# Fitting an antibody to the helical face of VapC

How do you bind a surface where carboxylates sit among greasy side chains? Charged groups are costly to pull out of water, while their hydrophobic neighbours favor being covered. That is the problem posed by a mostly helical site on the bacterial ribonuclease VapC.

Target sequence: MNYLLDTNICIHYFKGQFALKEKVEKAGFENFAISEITLAELIYGAEKSQKVEKNLQVVEEFADKIKILPILPCLKIYGKEKARLKSIGKTVGDLDLFIGSTAIANNMIMVTRNIREFERMGGITVENWID

Starting antibody Fv: VH: QVQLVQSGAEVKKPGASVKVSCKGSGYLFLLYVMHWVRQAPGQRLEWIGEIRPIRNVTKYNQKFKGRVTLTVDISASTAYMELSSLRSEDTAVYYCARRGATRALAIWGQGTLVTVSS VL: DVVMTQSPLSLPVTPGEPASISCRSSQSVLNSDGNNFLNWYLQKPGQSPQLLIYGASNRASGVPDRFSGSGSGTDFTLKISRVEAEDVGVYYCMQALHYPYTFGQGTKVEIK

All structures and binding effects here are computed predictions, not measurements. Antibody residues carry HC or LC for heavy or light chain, unprefixed residues belong to VapC, and numbering runs sequentially along each chain. Each mutant is built on and compared with the reference, the best design so far.

## 1. HC Y32N

HC Tyr32, in CDR-H1, lies against Glu60, Ala63 and Asp64 and hydrogen-bonds to the Ala63 and Asp64 backbone. Would skipping Y32N mean missing a better binder?

Prediction: No, binding falls sharply. The mutant cannot be placed reliably on VapC. Asparagine is probably too small and polar to replace the ring.

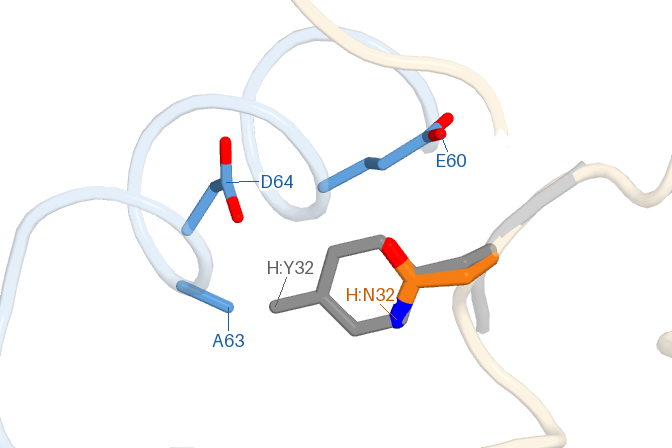
HC Y32N overlaid on the reference pose, with the old side chain gray, the new one orange, and target Glu60, Ala63 and Asp64 blue. These views use one predicted model apiece and draw its polar contacts as dashes; a bond that most other predictions lack is treated as absent in the text.

## 2. LC N31D

LC Asn31, in CDR-L1, has no lasting contact with VapC. Is the antibody a worse binder after N31D?

Prediction: No, it binds about the same. Aspartate also stays unengaged, so its charge probably lies too far away to matter. The reference stands.

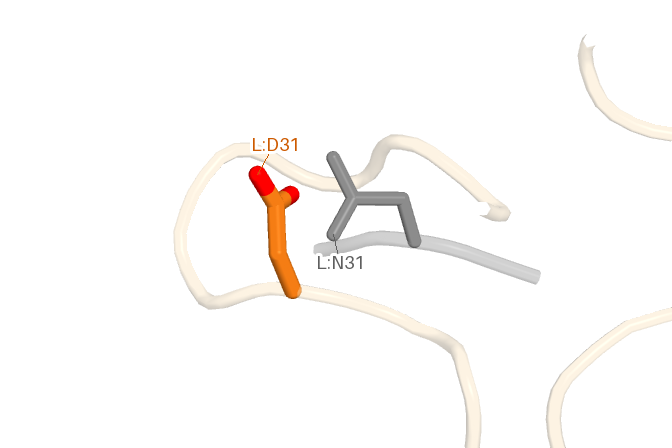
LC N31D, with no target residue near enough to draw.

## 3. HC R55F

HC Arg55, in CDR-H2, forms a salt bridge with Glu47 and rests against Val52 and Leu56. Which way does R55F push binding?

Prediction: Steeply downward. No dependable pose emerges. Phenylalanine offers hydrophobic surface but cannot pair with Glu47, which may explain the loss.

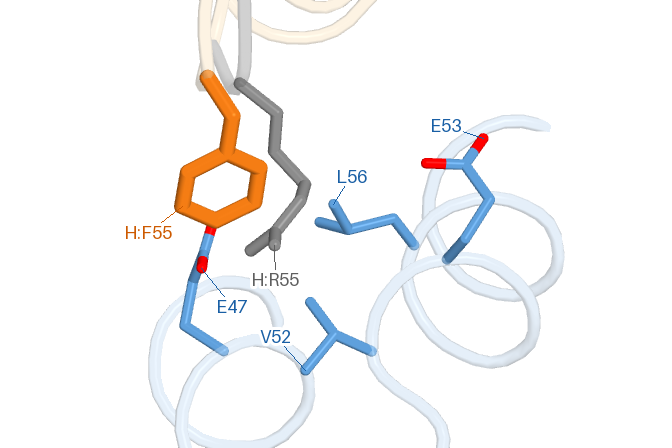
HC R55F overlaid on the reference pose beside Glu47, Val52, Glu53 and Leu56.

## 4. HC L31V

HC Leu31, in CDR-H1, touches Val59 and Glu60. Should L31V count as a downgrade?

Prediction: No, a lateral move. Valine touches Leu39 and Glu60, while HC Leu28, HC Ile54 and HC Arg55 gain packing against Ile68, Ile43 and Glu47, respectively. The changes seem to cancel, and leucine stays.

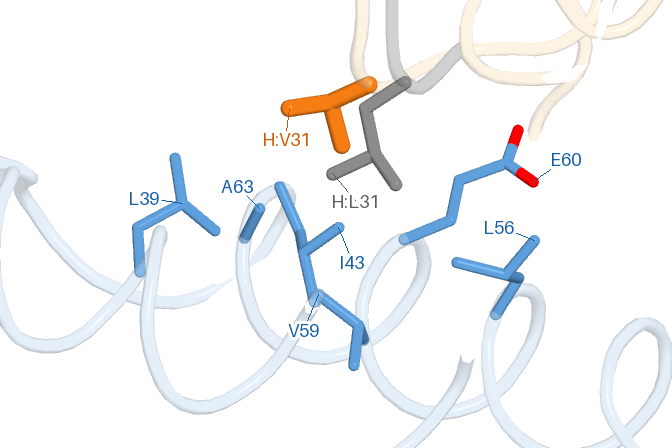
HC L31V among Leu39, Ile43, Leu56, Val59, Glu60 and Ala63.

## 5. HC I54K

HC Ile54, in CDR-H2, just grazes Ile43, Glu47 and Leu56. What change in binding, if any, follows I54K?

Prediction: Binding weakens. Despite the nearby glutamate, the lysine mutant finds no convincing pose. Its charge may sit poorly beside Ile43 and Leu56.

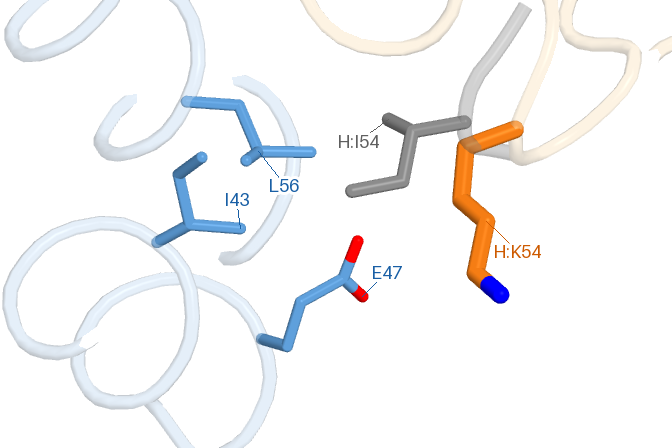
HC I54K near Ile43, Glu47 and Leu56.

## 6. HC R52N

HC Arg52, in CDR-H2, forms salt bridges with Glu53 and Glu60 and leans on Glu53 and Leu56. Would leaving out R52N cost us a better binder?

Prediction: No, binding declines. The docking becomes uncertain, plausibly because asparagine lacks the reach and charge to link those glutamates.

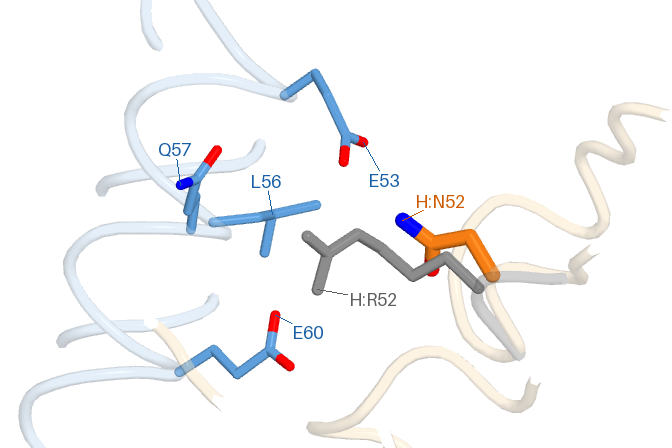
HC R52N overlaid on the reference pose beside Glu53, Leu56, Gln57 and Glu60.

## 7. LC F37Y

LC Phe37, in CDR-L1, makes no consistent target contact. Does F37Y leave a worse binder than the reference?

Prediction: No, a far better one. Tyrosine hydrogen-bonds to Gln57, suggesting that the added hydroxyl gives a well-placed ring a way to engage VapC. This mutant becomes the reference.

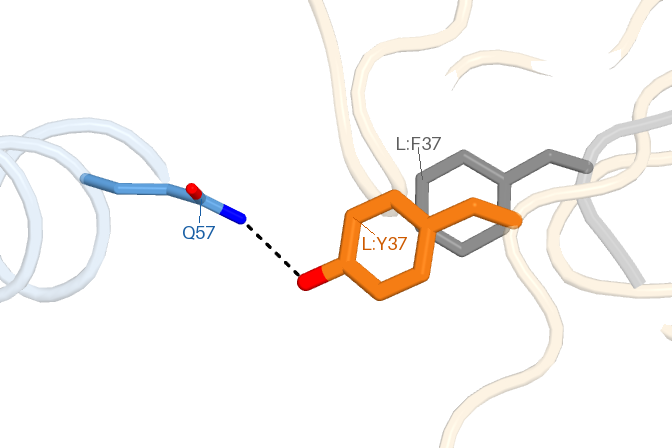
LC F37Y beside Gln57.

## 8. HC L31Y

HC Leu31 still rests against Val59 and Glu60. In which direction does L31Y move binding?

Prediction: Far downward. Tyrosine hydrogen-bonds to Glu36 and contacts Glu36, Leu39 and Ile68, but the antibody sits differently. Since valine is tolerated here, the ring may be too bulky for the original arrangement.

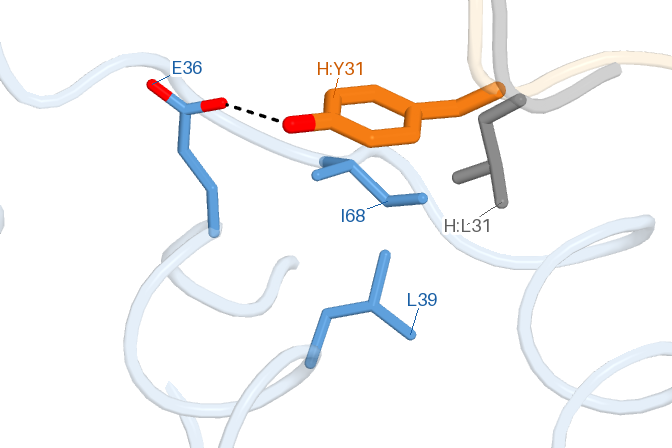
HC L31Y near Glu36, Leu39 and Ile68, with the reference overlaid on the mutant's pose.

## 9. HC R99Y

HC Arg99, in CDR-H3, makes a salt bridge with Glu60. Is R99Y a step down from the reference?

Prediction: Yes, a large one. The complex has no well-defined pose, probably because neutral tyrosine cannot compensate the charge on Glu60.

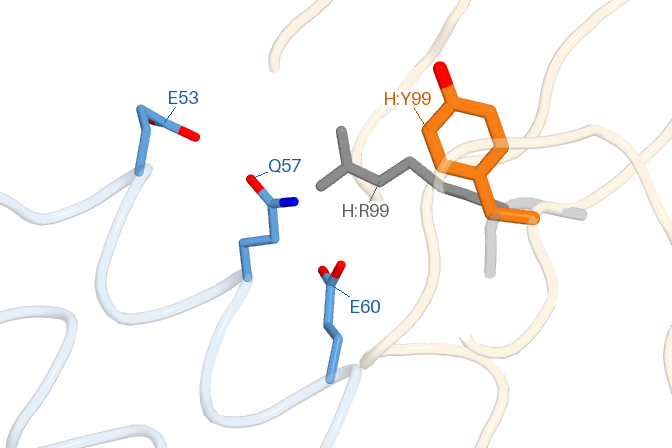
HC R99Y near Glu53, Gln57 and Glu60.

## 10. HC L28F

In the current reference, HC Leu28 of CDR-H1 only brushes Leu39. How does binding respond to L28F?

Prediction: It stays about level. Phenylalanine settles against Leu39 and Ile68, but the backbone hydrogen bond between HC Val33 and Glu60 disappears. That loss may offset the added packing, and the mutation is not kept.

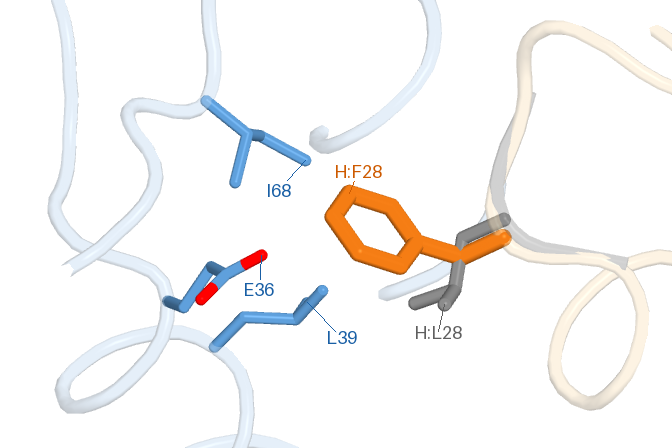
HC L28F near Glu36, Leu39 and Ile68.

## 11. HC Y32R

HC Tyr32 now lies against Glu60 and Asp64 and hydrogen-bonds to the Asp64 backbone. Would dropping Y32R mean overlooking an improvement?

Prediction: No, binding is much weaker. No reliable pose is found. Even among acids, this position seems to need ring packing more than positive charge.

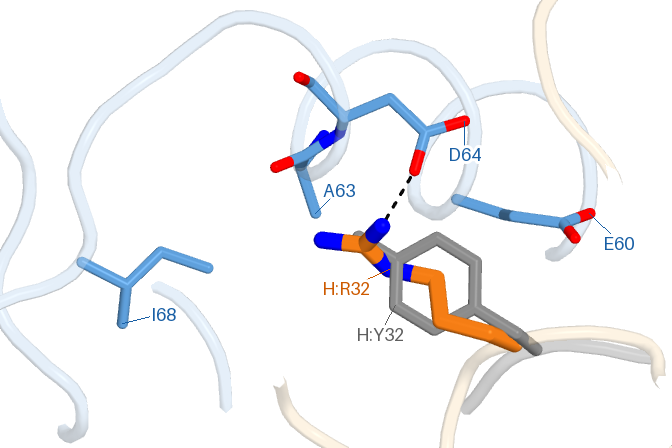
HC Y32R near Glu60, Ala63, Asp64 and Ile68.

## 12. HC R52K

HC Arg52 bridges Glu53 and Glu60 while touching Leu56. Is binding worse after R52K?

Prediction: Yes, far worse. The charge survives, but the placement becomes uncertain. Together with the asparagine result, this points to a need for arginine's long reach and broad, hydrogen-bonding guanidinium group.

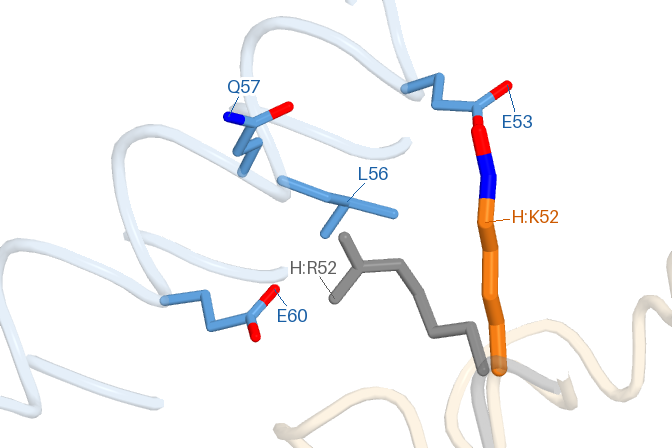
HC R52K beside Glu53, Leu56, Gln57 and Glu60.

## 13. HC V33Y

HC Val33, in CDR-H1, makes a backbone hydrogen bond to Glu60. Where does V33Y send binding?

Prediction: Sharply downward. The mutant has no trustworthy pose. Tyrosine has the same backbone groups, so crowding by its larger side chain is a likely cause.

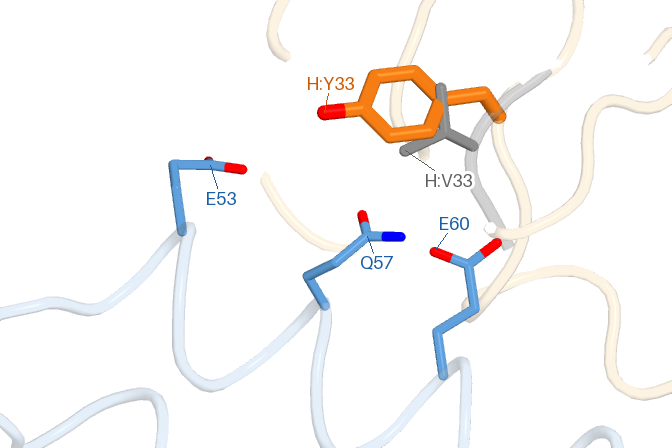
HC V33Y near Glu53, Gln57 and Glu60.

## 14. HC Y32F

HC Tyr32 contacts Glu60 and Asp64, with a hydrogen bond to the latter's backbone. Should we consider Y32F a downgrade?

Prediction: No, an upgrade. Phenylalanine gives up the hydrogen bond and covers Glu60, Ala63 and Asp64. Given the asparagine and arginine results, the ring appears to be what counts, while the hydroxyl may not repay the cost of shedding water. Y32F joins the reference.

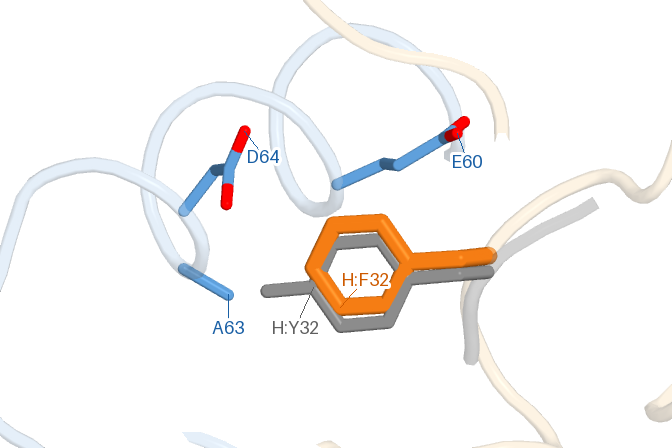
HC Y32F beside Glu60, Ala63 and Asp64.

## 15. HC L30F

HC Leu30, in CDR-H1, has no persistent contact with VapC. Which way, if any, does binding shift with L30F?

Prediction: Upward. Phenylalanine reaches Ile43, while HC Leu31 loses touch with Val59. The new hydrophobic contact probably outweighs that loss, and L30F is carried forward.

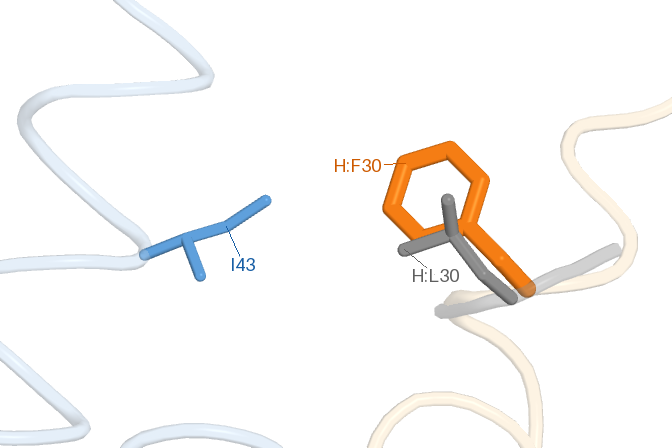
HC L30F beside Ile43.

## 16. HC R98Y

HC Arg98, in CDR-H3, forms a salt bridge with Asp64. Would passing over R98Y mean missing a stronger binder?

Prediction: No, binding drops steeply. Tyrosine makes no stable target contact, and HC Phe32 loses Ala63, although HC Arg55 gains packing against Glu47. The missing salt bridge is the likeliest cause.

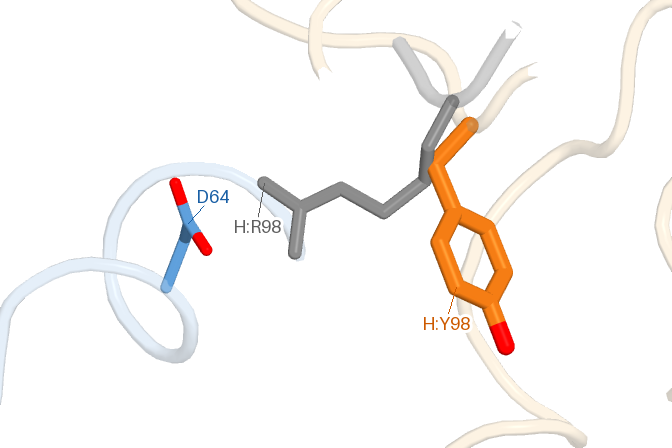
HC R98Y near Asp64.

## 17. HC R55I

HC Arg55 still pairs with Glu47 and lies along Val52 and Leu56. Does the R55I mutant bind worse than the reference?

Prediction: Yes, it binds worse. Isoleucine contacts Glu53 and Leu56, and HC Leu31 regains Val59, but the salt bridge is gone. As with phenylalanine, hydrophobic surface seems unable to replace it.

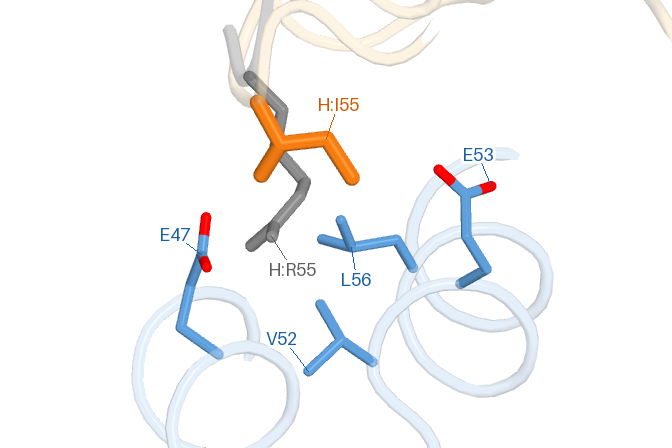
HC R55I beside Glu47, Val52, Glu53 and Leu56.

## What VapC wants from a binder

The best design combines HC L30F/Y32F with LC F37Y. It is predicted to bind far better than the start, with a confidently modelled interface.

Final sequence: VH: QVQLVQSGAEVKKPGASVKVSCKGSGYLFFLFVMHWVRQAPGQRLEWIGEIRPIRNVTKYNQKFKGRVTLTVDISASTAYMELSSLRSEDTAVYYCARRGATRALAIWGQGTLVTVSS VL: DVVMTQSPLSLPVTPGEPASISCRSSQSVLNSDGNNYLNWYLQKPGQSPQLLIYGASNRASGVPDRFSGSGSGTDFTLKISRVEAEDVGVYYCMQALHYPYTFGQGTKVEIK

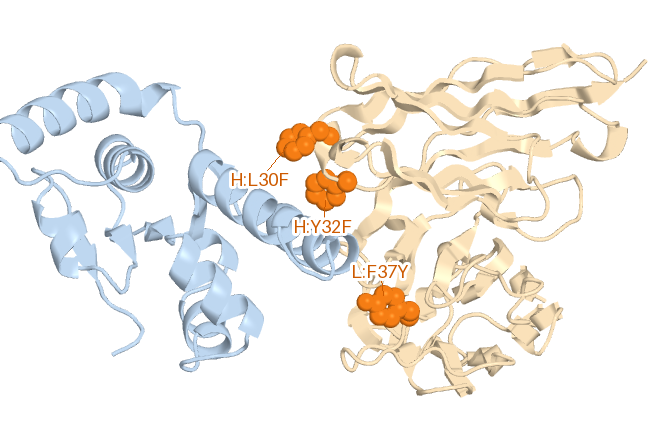
The final complex, with VapC pale blue, the antibody pale orange, and the HC L30F/Y32F and LC F37Y side chains as orange spheres.

The predictions favor arginines matched to the site's acids: HC Arg52 with Glu53 and Glu60, HC Arg55 with Glu47, HC Arg98 with Asp64, and HC Arg99 with Glu60. Around them, they favor phenylalanine at HC 30 against Ile43 and at HC 32 across Glu60, Ala63 and Asp64, plus tyrosine at LC 37 to hydrogen-bond with Gln57. In the final model, HC Arg103 also hydrogen-bonds to Gln57 and HC Thr102 makes a backbone hydrogen bond to Glu61, though no mutant tests either.

Modest aliphatic side chains are predicted to suit HC 31, HC 33 and HC 54. The changes to avoid are tyrosine at HC 31 or HC 33, positive charge at HC 32 or HC 54, and replacement of the salt-bridging arginines, even by lysine at HC 52.